User: A phenylalanine lies among methionines on the helical side of this site, next to a strand edge lined with lysines. The target is a putative sterol carrier protein from Aestuariispira, possibly just one domain, and the binder is a nanobody, numbered sequentially along its chain.

Target: MTIESVESRISDLMAKNAPLNATIKFEFKDGGILVVESTEEVSGIAHEDGPADCTVKVKSTDLVKMMDGKLDPMLAFTMGKLKVKGDMGVAMKLTKFFE

Starting nanobody: QVQLQESGGGLVQAGGSLRLSCAASGNTLSIFLMGWYRQAPGKEREFVAGIIRDGSTYYADSVKGRFTISRDNAKNTVYLQMNSLKPEDTAVYYCAVILIDPSGRVWNELYWGQGTQVTVSS

The two are predicted to dock like this:
Amino acid sequence: MTIESVESRISDLMAKNAPLNATIKFEFKDGGILVVESTEEVSGIAHEDGPADCTVKVKSTDLVKMMDGKLDPMLAFTMGKLKVKGDMGVAMKLTKFFE
Amino acid sequence: QVQLQESGGGLVQAGGSLRLSCAASGNTLSIFLMGWYRQAPGKEREFVAGIIRDGSTYYADSVKGRFTISRDNAKNTVYLQMNSLKPEDTAVYYCAVILIDPSGRVWNELYWGQGTQVTVSS
Repeated sequence: MTIESVESRISDLMAKNAPLNATIKFEFKDGGILVVESTEEVSGIAHEDGPADCTVKVKSTDLVKMMDGKLDPMLAFTMGKLKVKGDMGVAMKLTKFFE
Repeated sequence: QVQLQESGGGLVQAGGSLRLSCAASGNTLSIFLMGWYRQAPGKEREFVAGIIRDGSTYYADSVKGRFTISRDNAKNTVYLQMNSLKPEDTAVYYCAVILIDPSGRVWNELYWGQGTQVTVSS
């Protein structure tokens, strides 16, 4: 089961990086969601579905590969491993977290 | 409803250069990214380079330092300058766009051109 480990990894990345100033929802193809809020005032991750500026659909294992630097996020998007709706500018900011 | 027209492919010697262009027409206001993908025989289509609305550019590792993407916003046209070409660059090169759904209710879509052949001989 990888959702808790994915959440931990995202939390670590949020701590290392400047705020996105957005809410991002991850919908995992293998089940589950994480709603990540990242602003200068609020930083947190929820498991309950909610509104988001940007929604990303991806396998949890592919997201981990991206966070490990083993899968380029732009490449993942173009290969169909990662789908995005909402604010694409927010999605592009997220790719900087994975550097 | 976006139409993509590619040009500039051809046969070139290793070490040479080519310049690809792709013009978009139709509903171009929805375009977020314009870029290039390629497919070599027997291989999957792969990302090469892209440029997004704010002017930021992205490149596959295999082409960094050799290829440059640029855009003419007045013409909705993107260019791929390909320098120091290698036989491994031989492929059909596809122009592609990512269209944003302004409602945010449907997934953003990737659309392809018809492709232009680039052949790099040794």

Advisor: That phenylalanine is the target's F77. All structures and binding outcomes here are computational estimates, and none has been measured. Each round mutates the working design, the best one so far.

User: Binder N108, in CDR3, hydrogen-bonds to the backbone of target V84. Could you tell me whether N108R makes a weaker binder?

Advisor: Yes, far weaker by prediction, so N108 stays. No reliable binding arrangement emerges. A long, positive arginine may fit poorly beside target K83 and K85.

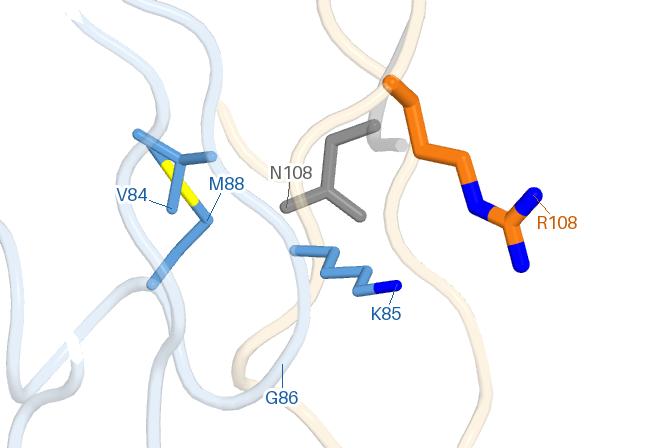
N108R laid onto the earlier pose near target V84 and M88, with the old side chain gray, the new one orange and target residues blue. Only one of the repeated predictions is pictured each time, with dashes for its possible hydrogen bonds; only those that persist from model to model count as bonds in the text.

User: Binder L33 grazes target M74, and binder L110 grazes target T78. Tell me plainly whether L33F with L110T helps or harms.

Advisor: It helps predicted binding, and both are carried forward. F33 rests against target M74, while T110 meets target T78 and hydrogen-bonds to its backbone. Binder Y37 also gains a bond to the target M74 backbone. A snugger fit along this helix probably explains the gain, though neither mutation can claim it alone.

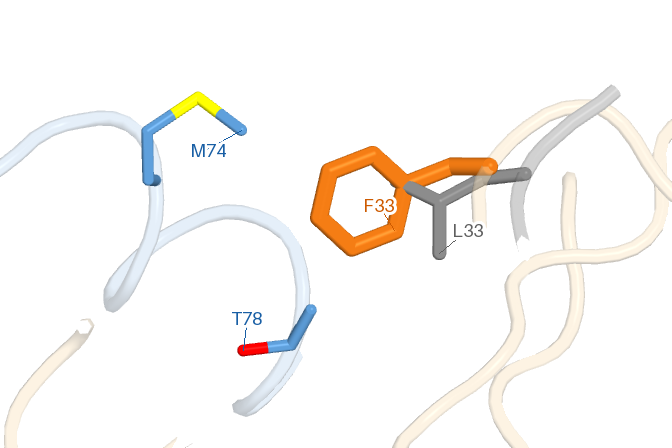
L33F with target M74 and T78.

User: What happens if we go with T110I, at the threonine now bonded to target T78?

Advisor: Predicted binding gets weaker, so T110 stays. Isoleucine still touches target T78, but its side chain cannot hydrogen-bond, and binder Y37 loses its bond to target M74. A small polar residue seems to suit this spot better.

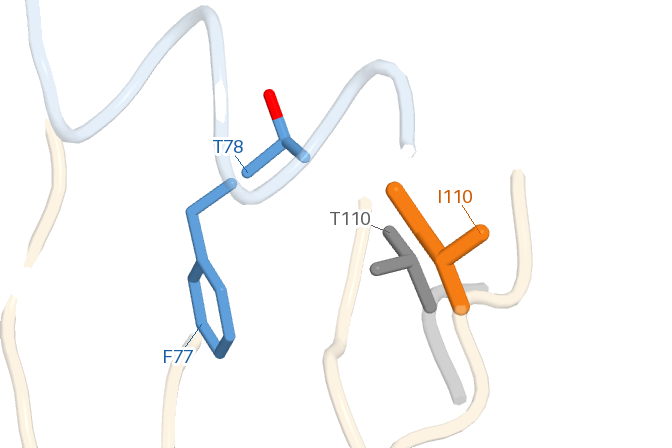
T110I with target F77 and T78.

User: Binder I52 lies against target M92, and binder G104 brushes target K85 and G86. I52W with G104E: good idea or bad?

Advisor: Neither, really. Predicted binding holds steady, and the pair is not kept. W52 spreads across target M74, M92 and T95, while E104 touches target G86 and approaches the negative D87. Repulsion may cancel the added contact.

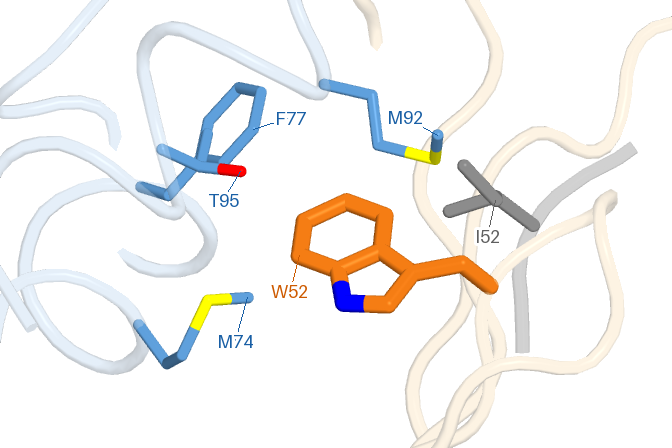
I52W with target M74, F77, M92 and T95.

User: Binder R105 only skims target K85. I was wondering whether R105D weakens binding.

Advisor: It is predicted to be stronger, in fact, and D105 joins the working design. The contact remains faint, so packing doesn't explain it. Replacing a positive charge with a negative one beside a lysine is the likely benefit.

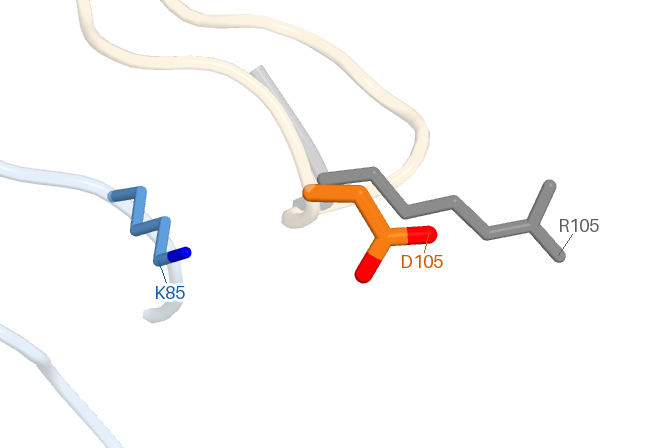
R105D with target K85.

User: Binder G104 sits lightly by target K85 and G86, and binder T110 against target T78. Plainly, does G104Q with T110Y help or harm?

Advisor: It harms modelled binding, and both are dropped. Q104 finds no lasting partner. Y110 bonds to the backbone of target F77, T78 and G80, but the nanobody shifts, and its F33 and Y37 lose target M74. The bulky tyrosine may displace it, though the pair's effects can't be separated.

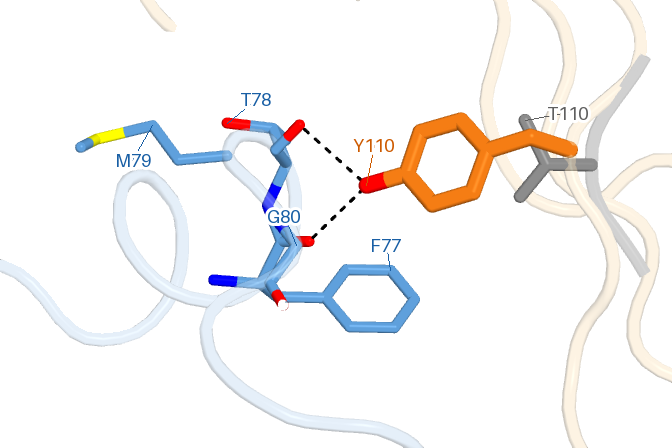
T110Y with target F77, T78, M79 and G80, the old binder laid onto the new pose.

User: Binder Y58, in CDR2, leans on target M92 and K96. What does Y58H do to binding?

Advisor: Predicted binding gets much weaker, so Y58 remains. The shorter histidine keeps no consistent hold on the target. Losing touch with this helical patch altogether is probably the cost.

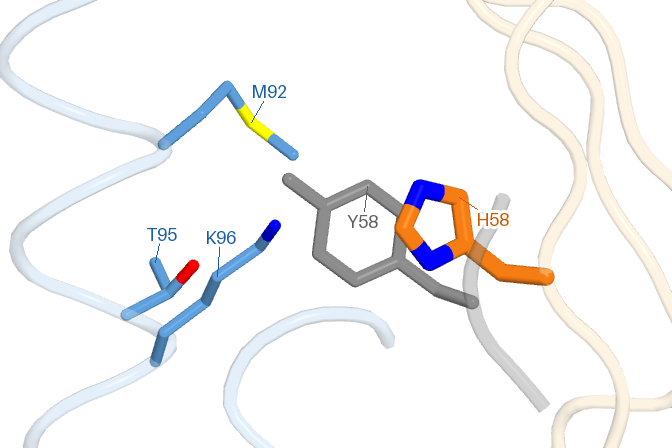
Y58H with target M92, T95 and K96.

User: Binder F32 meets target M88 and M92, and binder W107 covers target T55, K57, K83, V84 and K85. Is F32Y with W107V a good idea or a bad one?

Advisor: A bad one; predicted binding drops sharply, and neither is kept. The model cannot place the nanobody with confidence. Valine has far less surface than tryptophan, making it the likelier cause, but this round doesn't isolate it.

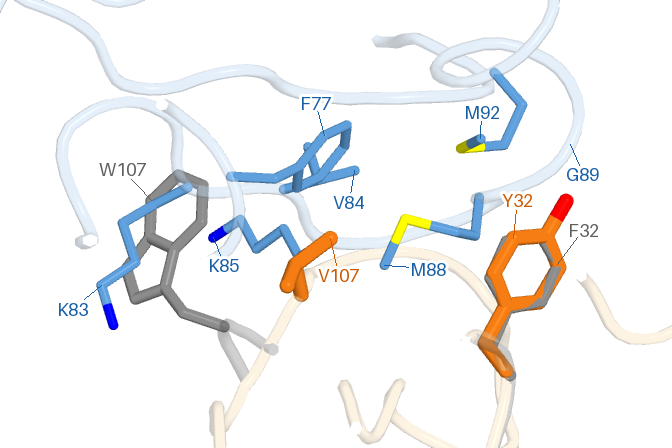
W107V and F32Y laid onto the earlier pose, with target F77, K83, K85, M88 and M92.

User: Binder N108 bonds to the target V84 backbone and now touches target M88. Might N108H make a weaker binder?

Advisor: No, a stronger one by prediction, and H108 is carried forward. It keeps those contacts, adds a bond to the target F77 backbone, and nestles against target F77 and K83. A compact ring that can hydrogen-bond seems to bridge helix and strand where arginine could not.

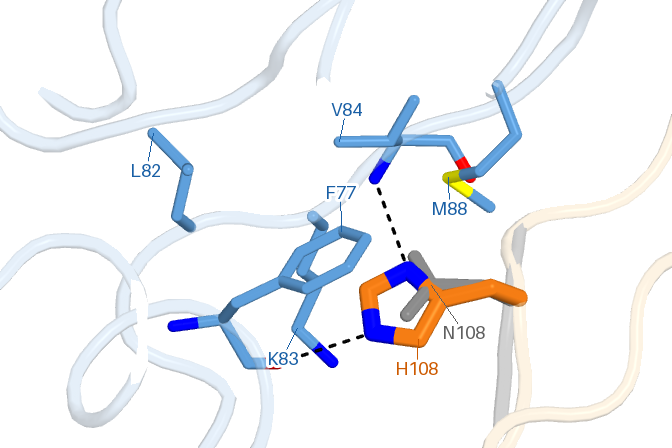
N108H with target F77, K83, V84 and M88.

User: Binder S56 has no regular partner on the target. Tell me plainly whether S56T helps or harms.

Advisor: Neither, in the predictions, so S56 stays. Threonine just reaches target K96, and a few contacts elsewhere fade. The position is probably too peripheral for one methyl group to matter.

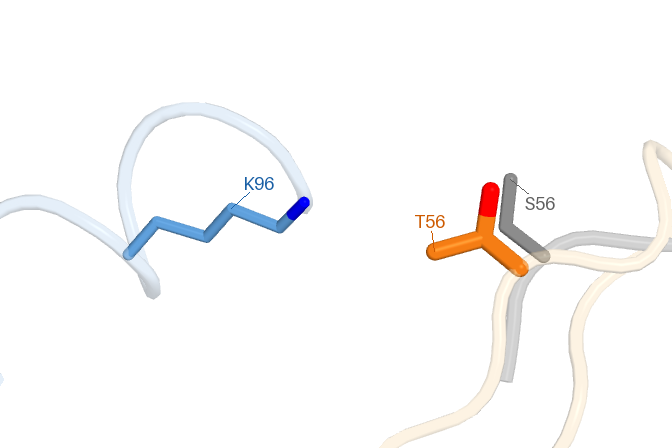
S56T with target K96.

User: Binder L99 makes no sustained target contact, while binder I100 rests on target M88. What happens with L99W plus I100P?

Advisor: Modelled binding weakens greatly, and both are discarded. Neither new residue engages the target, and binder G104 and H108 lose their backbone pairing with target G86 and V84. Added bulk, a stiffer backbone or both may distort CDR3.

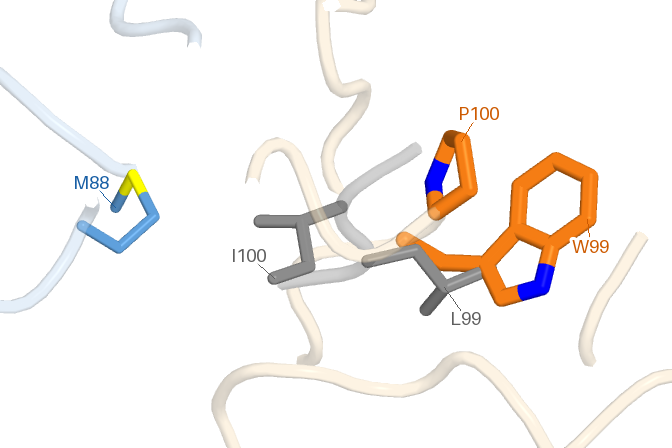
L99W and I100P with target M88.

User: Binder V106 brushes target V84 and K85. V106K: good or bad for binding?

Advisor: Neither; predicted affinity holds steady, and V106 is retained. Lysine makes the same glancing contacts, suggesting that this side chain points mostly away from the target.

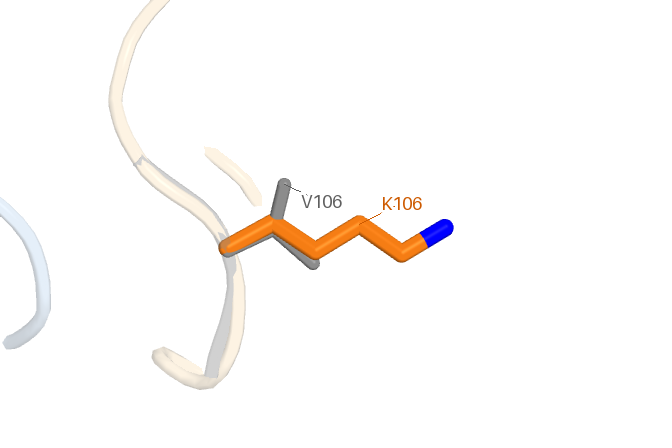
V106K, with no target residue near enough to be drawn.

User: With binder I100 on target M88 and binder V106 skimming target V84 and K85, would I100P plus V106K be weaker?

Advisor: Not weaker, just about equivalent as modelled, so the working design is unchanged. P100 keeps target M88, and K106 stays marginal. Since proline is tolerated here, the earlier loss probably involved L99W, alone or in combination.

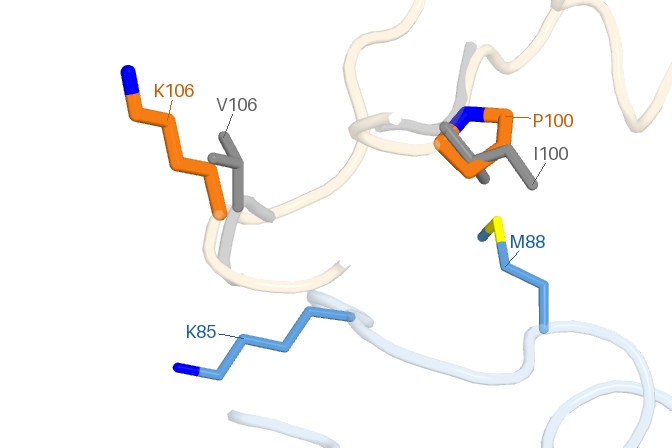
I100P and V106K with target K85 and M88.

User: Binder Y58 lies on target M92 and K96, and binder D105 grazes target K85. Does Y58D with D105E help or harm?

Advisor: It harms predicted binding badly, and neither is adopted. E105 keeps the charge and the light contact, but D58 loses the target, and binder Y37 lets go of target M74. The resemblance to Y58H points toward position 58, without proving it.

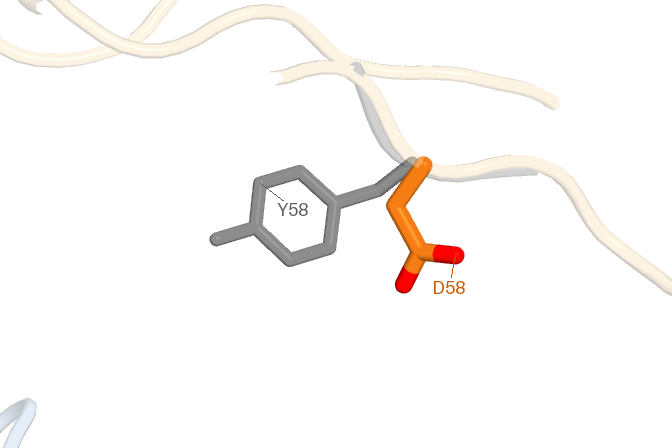
Y58D, the old binder laid onto the new pose, with no target residue near enough to be drawn.

User: Binder G104 now pairs backbones with target G86, and binder D105 is near target K85. What if we go with G104N and D105F?

Advisor: Binding is expected to get far weaker, so both are dropped. N104 touches target G86 without the backbone bond, and F105 only skims target K85. Losing that bond, the favorable charge or both could be responsible.

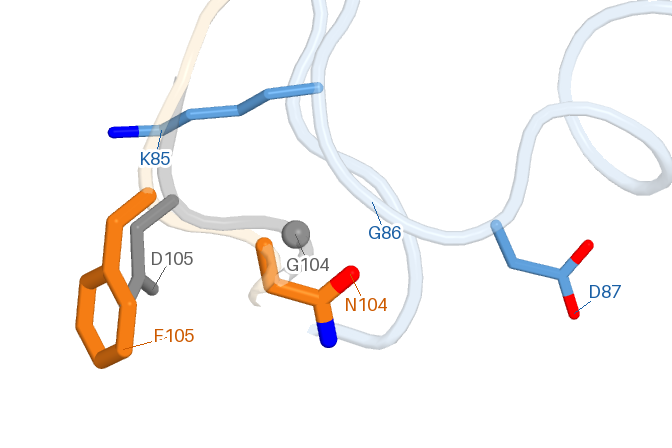
G104N and D105F with target K85, G86 and D87.

User: Binder W107 spans target T55, K57 and K83 through K85. W107I by itself: good idea or bad?

Advisor: Bad; predicted binding falls steeply, and W107 stays. Isoleucine makes no dependable contact, the nanobody moves, and binder G104 and H108 lose bonds to target G86 and F77. The broad indole ring probably anchors CDR3 on the lysines' hydrocarbon stems, which a small branched side chain cannot cover.

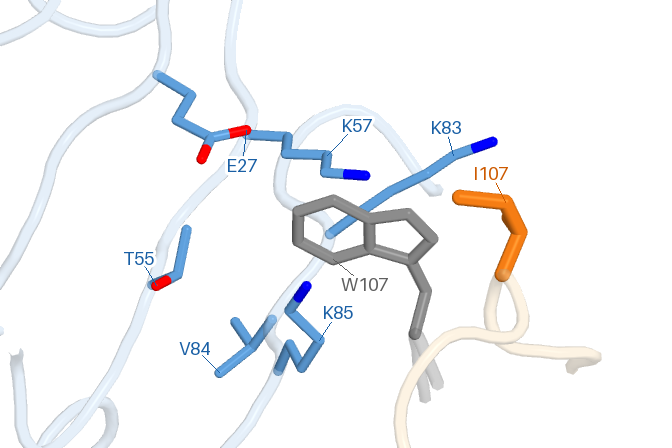
W107I with target T55, K57, K83, V84 and K85.

User: Binder F32 touches target M88 and M92, binder Y58 touches target M92 and K96, and binder G104 bonds to target G86. I was wondering whether F32Y, Y58Q and G104R together weaken binding.

Advisor: They strengthen it, by prediction, and all three enter the working design. Y32 keeps both methionines and adds a bond to the target G89 backbone. Q58 stays lightly in touch with target M74, M92 and K96, while R104 has no settled partner. Binder I98 trades target F77 for M88, and binder I100 gains target V84 and K85. The new bond and closer CDR3 packing may outweigh the losses, but no single mutation earns the credit.

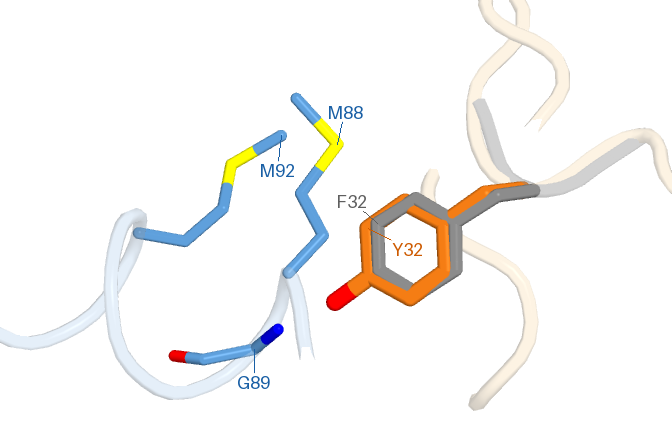
F32Y with target M88, G89 and M92.

User: Binder Y32 holds target M88, G89 and M92, binder V106 brushes target V84 and K85, and binder H108 bonds to target F77 and V84. Plainly, do Y32F, V106K and H108P help or harm?

Advisor: They harm predicted binding severely, and none is kept. The nanobody docks differently, with F32 on target T78, K106 grazing target M92, and P108 on target M74 and F77. Proline lacks a backbone NH, so it plausibly breaks the pairing with target V84, though the other mutations may contribute.

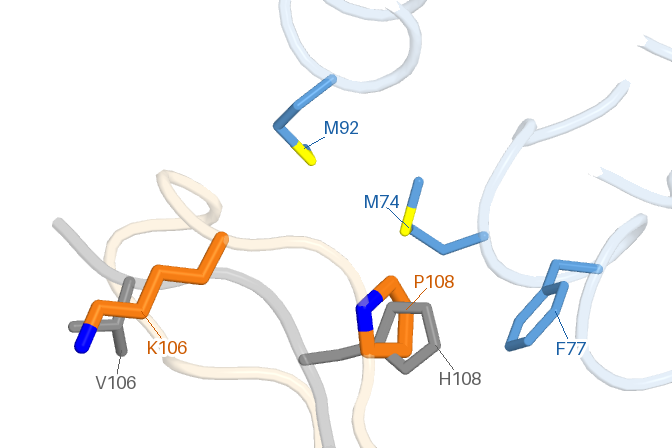
H108P and V106K with target M74, F77 and M92, the old binder laid onto the new pose.

User: Binder Y32 bonds to target G89, and binder H108 to target F77 and V84. What happens with Y32F and H108N, both starting residues?

Advisor: Predicted binding gets much weaker, so Y32 and H108 remain. F32 keeps the methionines and N108 still pairs with target V84, with a new backbone bond to target K83, but the bonds to target G89 and F77 vanish. Those links probably matter, in shares this pair can't reveal.

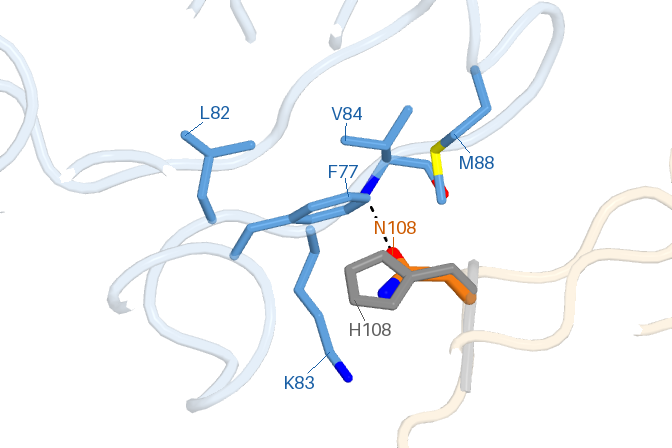
H108N with target F77, K83, V84 and M88.

User: Which design comes out best overall?

Advisor: The one carrying F32Y, L33F, Y58Q, G104R, R105D, N108H and L110T. It is predicted to bind far better than the start, with a confidently modelled interface in which binder D105 forms a salt bridge with target K85.

Final nanobody: QVQLQESGGGLVQAGGSLRLSCAASGNTLSIYFMGWYRQAPGKEREFVAGIIRDGSTQYADSVKGRFTISRDNAKNTVYLQMNSLKPEDTAVYYCAVILIDPSRDVWHETYWGQGTQVTVSS

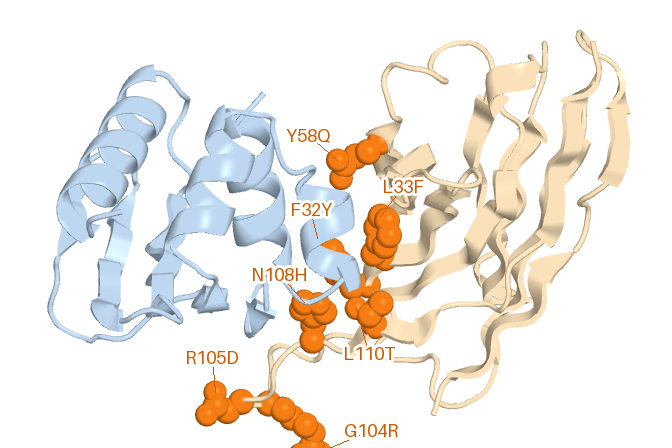
The final complex, with the target pale blue, the binder pale orange and side chains that differ from the start as orange spheres.

User: So what does this target want from a binder?

Advisor: The predictions favor a CDR3 that grips the strand edge. That means tryptophan at binder 107 across the target's lysines, histidine at 108 bonding to the target F77 and V84 backbones, and aspartate at 105 beside target K85.

On the helices, they favor aromatic binder residues: Y32 on target M88 and M92 with a bond to G89, F33 on target M74, and framework Y37 on target M74, L75 and T78. Y32 and F33 arrived with other mutations, so their individual worth is less certain. Binder I52, I98, I100 and W112 supply further hydrophobic contact, and a small polar threonine suits 110.

The predictions argue against isoleucine at binder 107 or 110, arginine at 108, and histidine at 58. Valine at 107, proline at 108, tryptophan at 99, tyrosine at 110 and aspartate at 58 are also suspect, though seen only in combinations. Binder positions 56 and 106 tolerate the swaps tried but offer no predicted gain.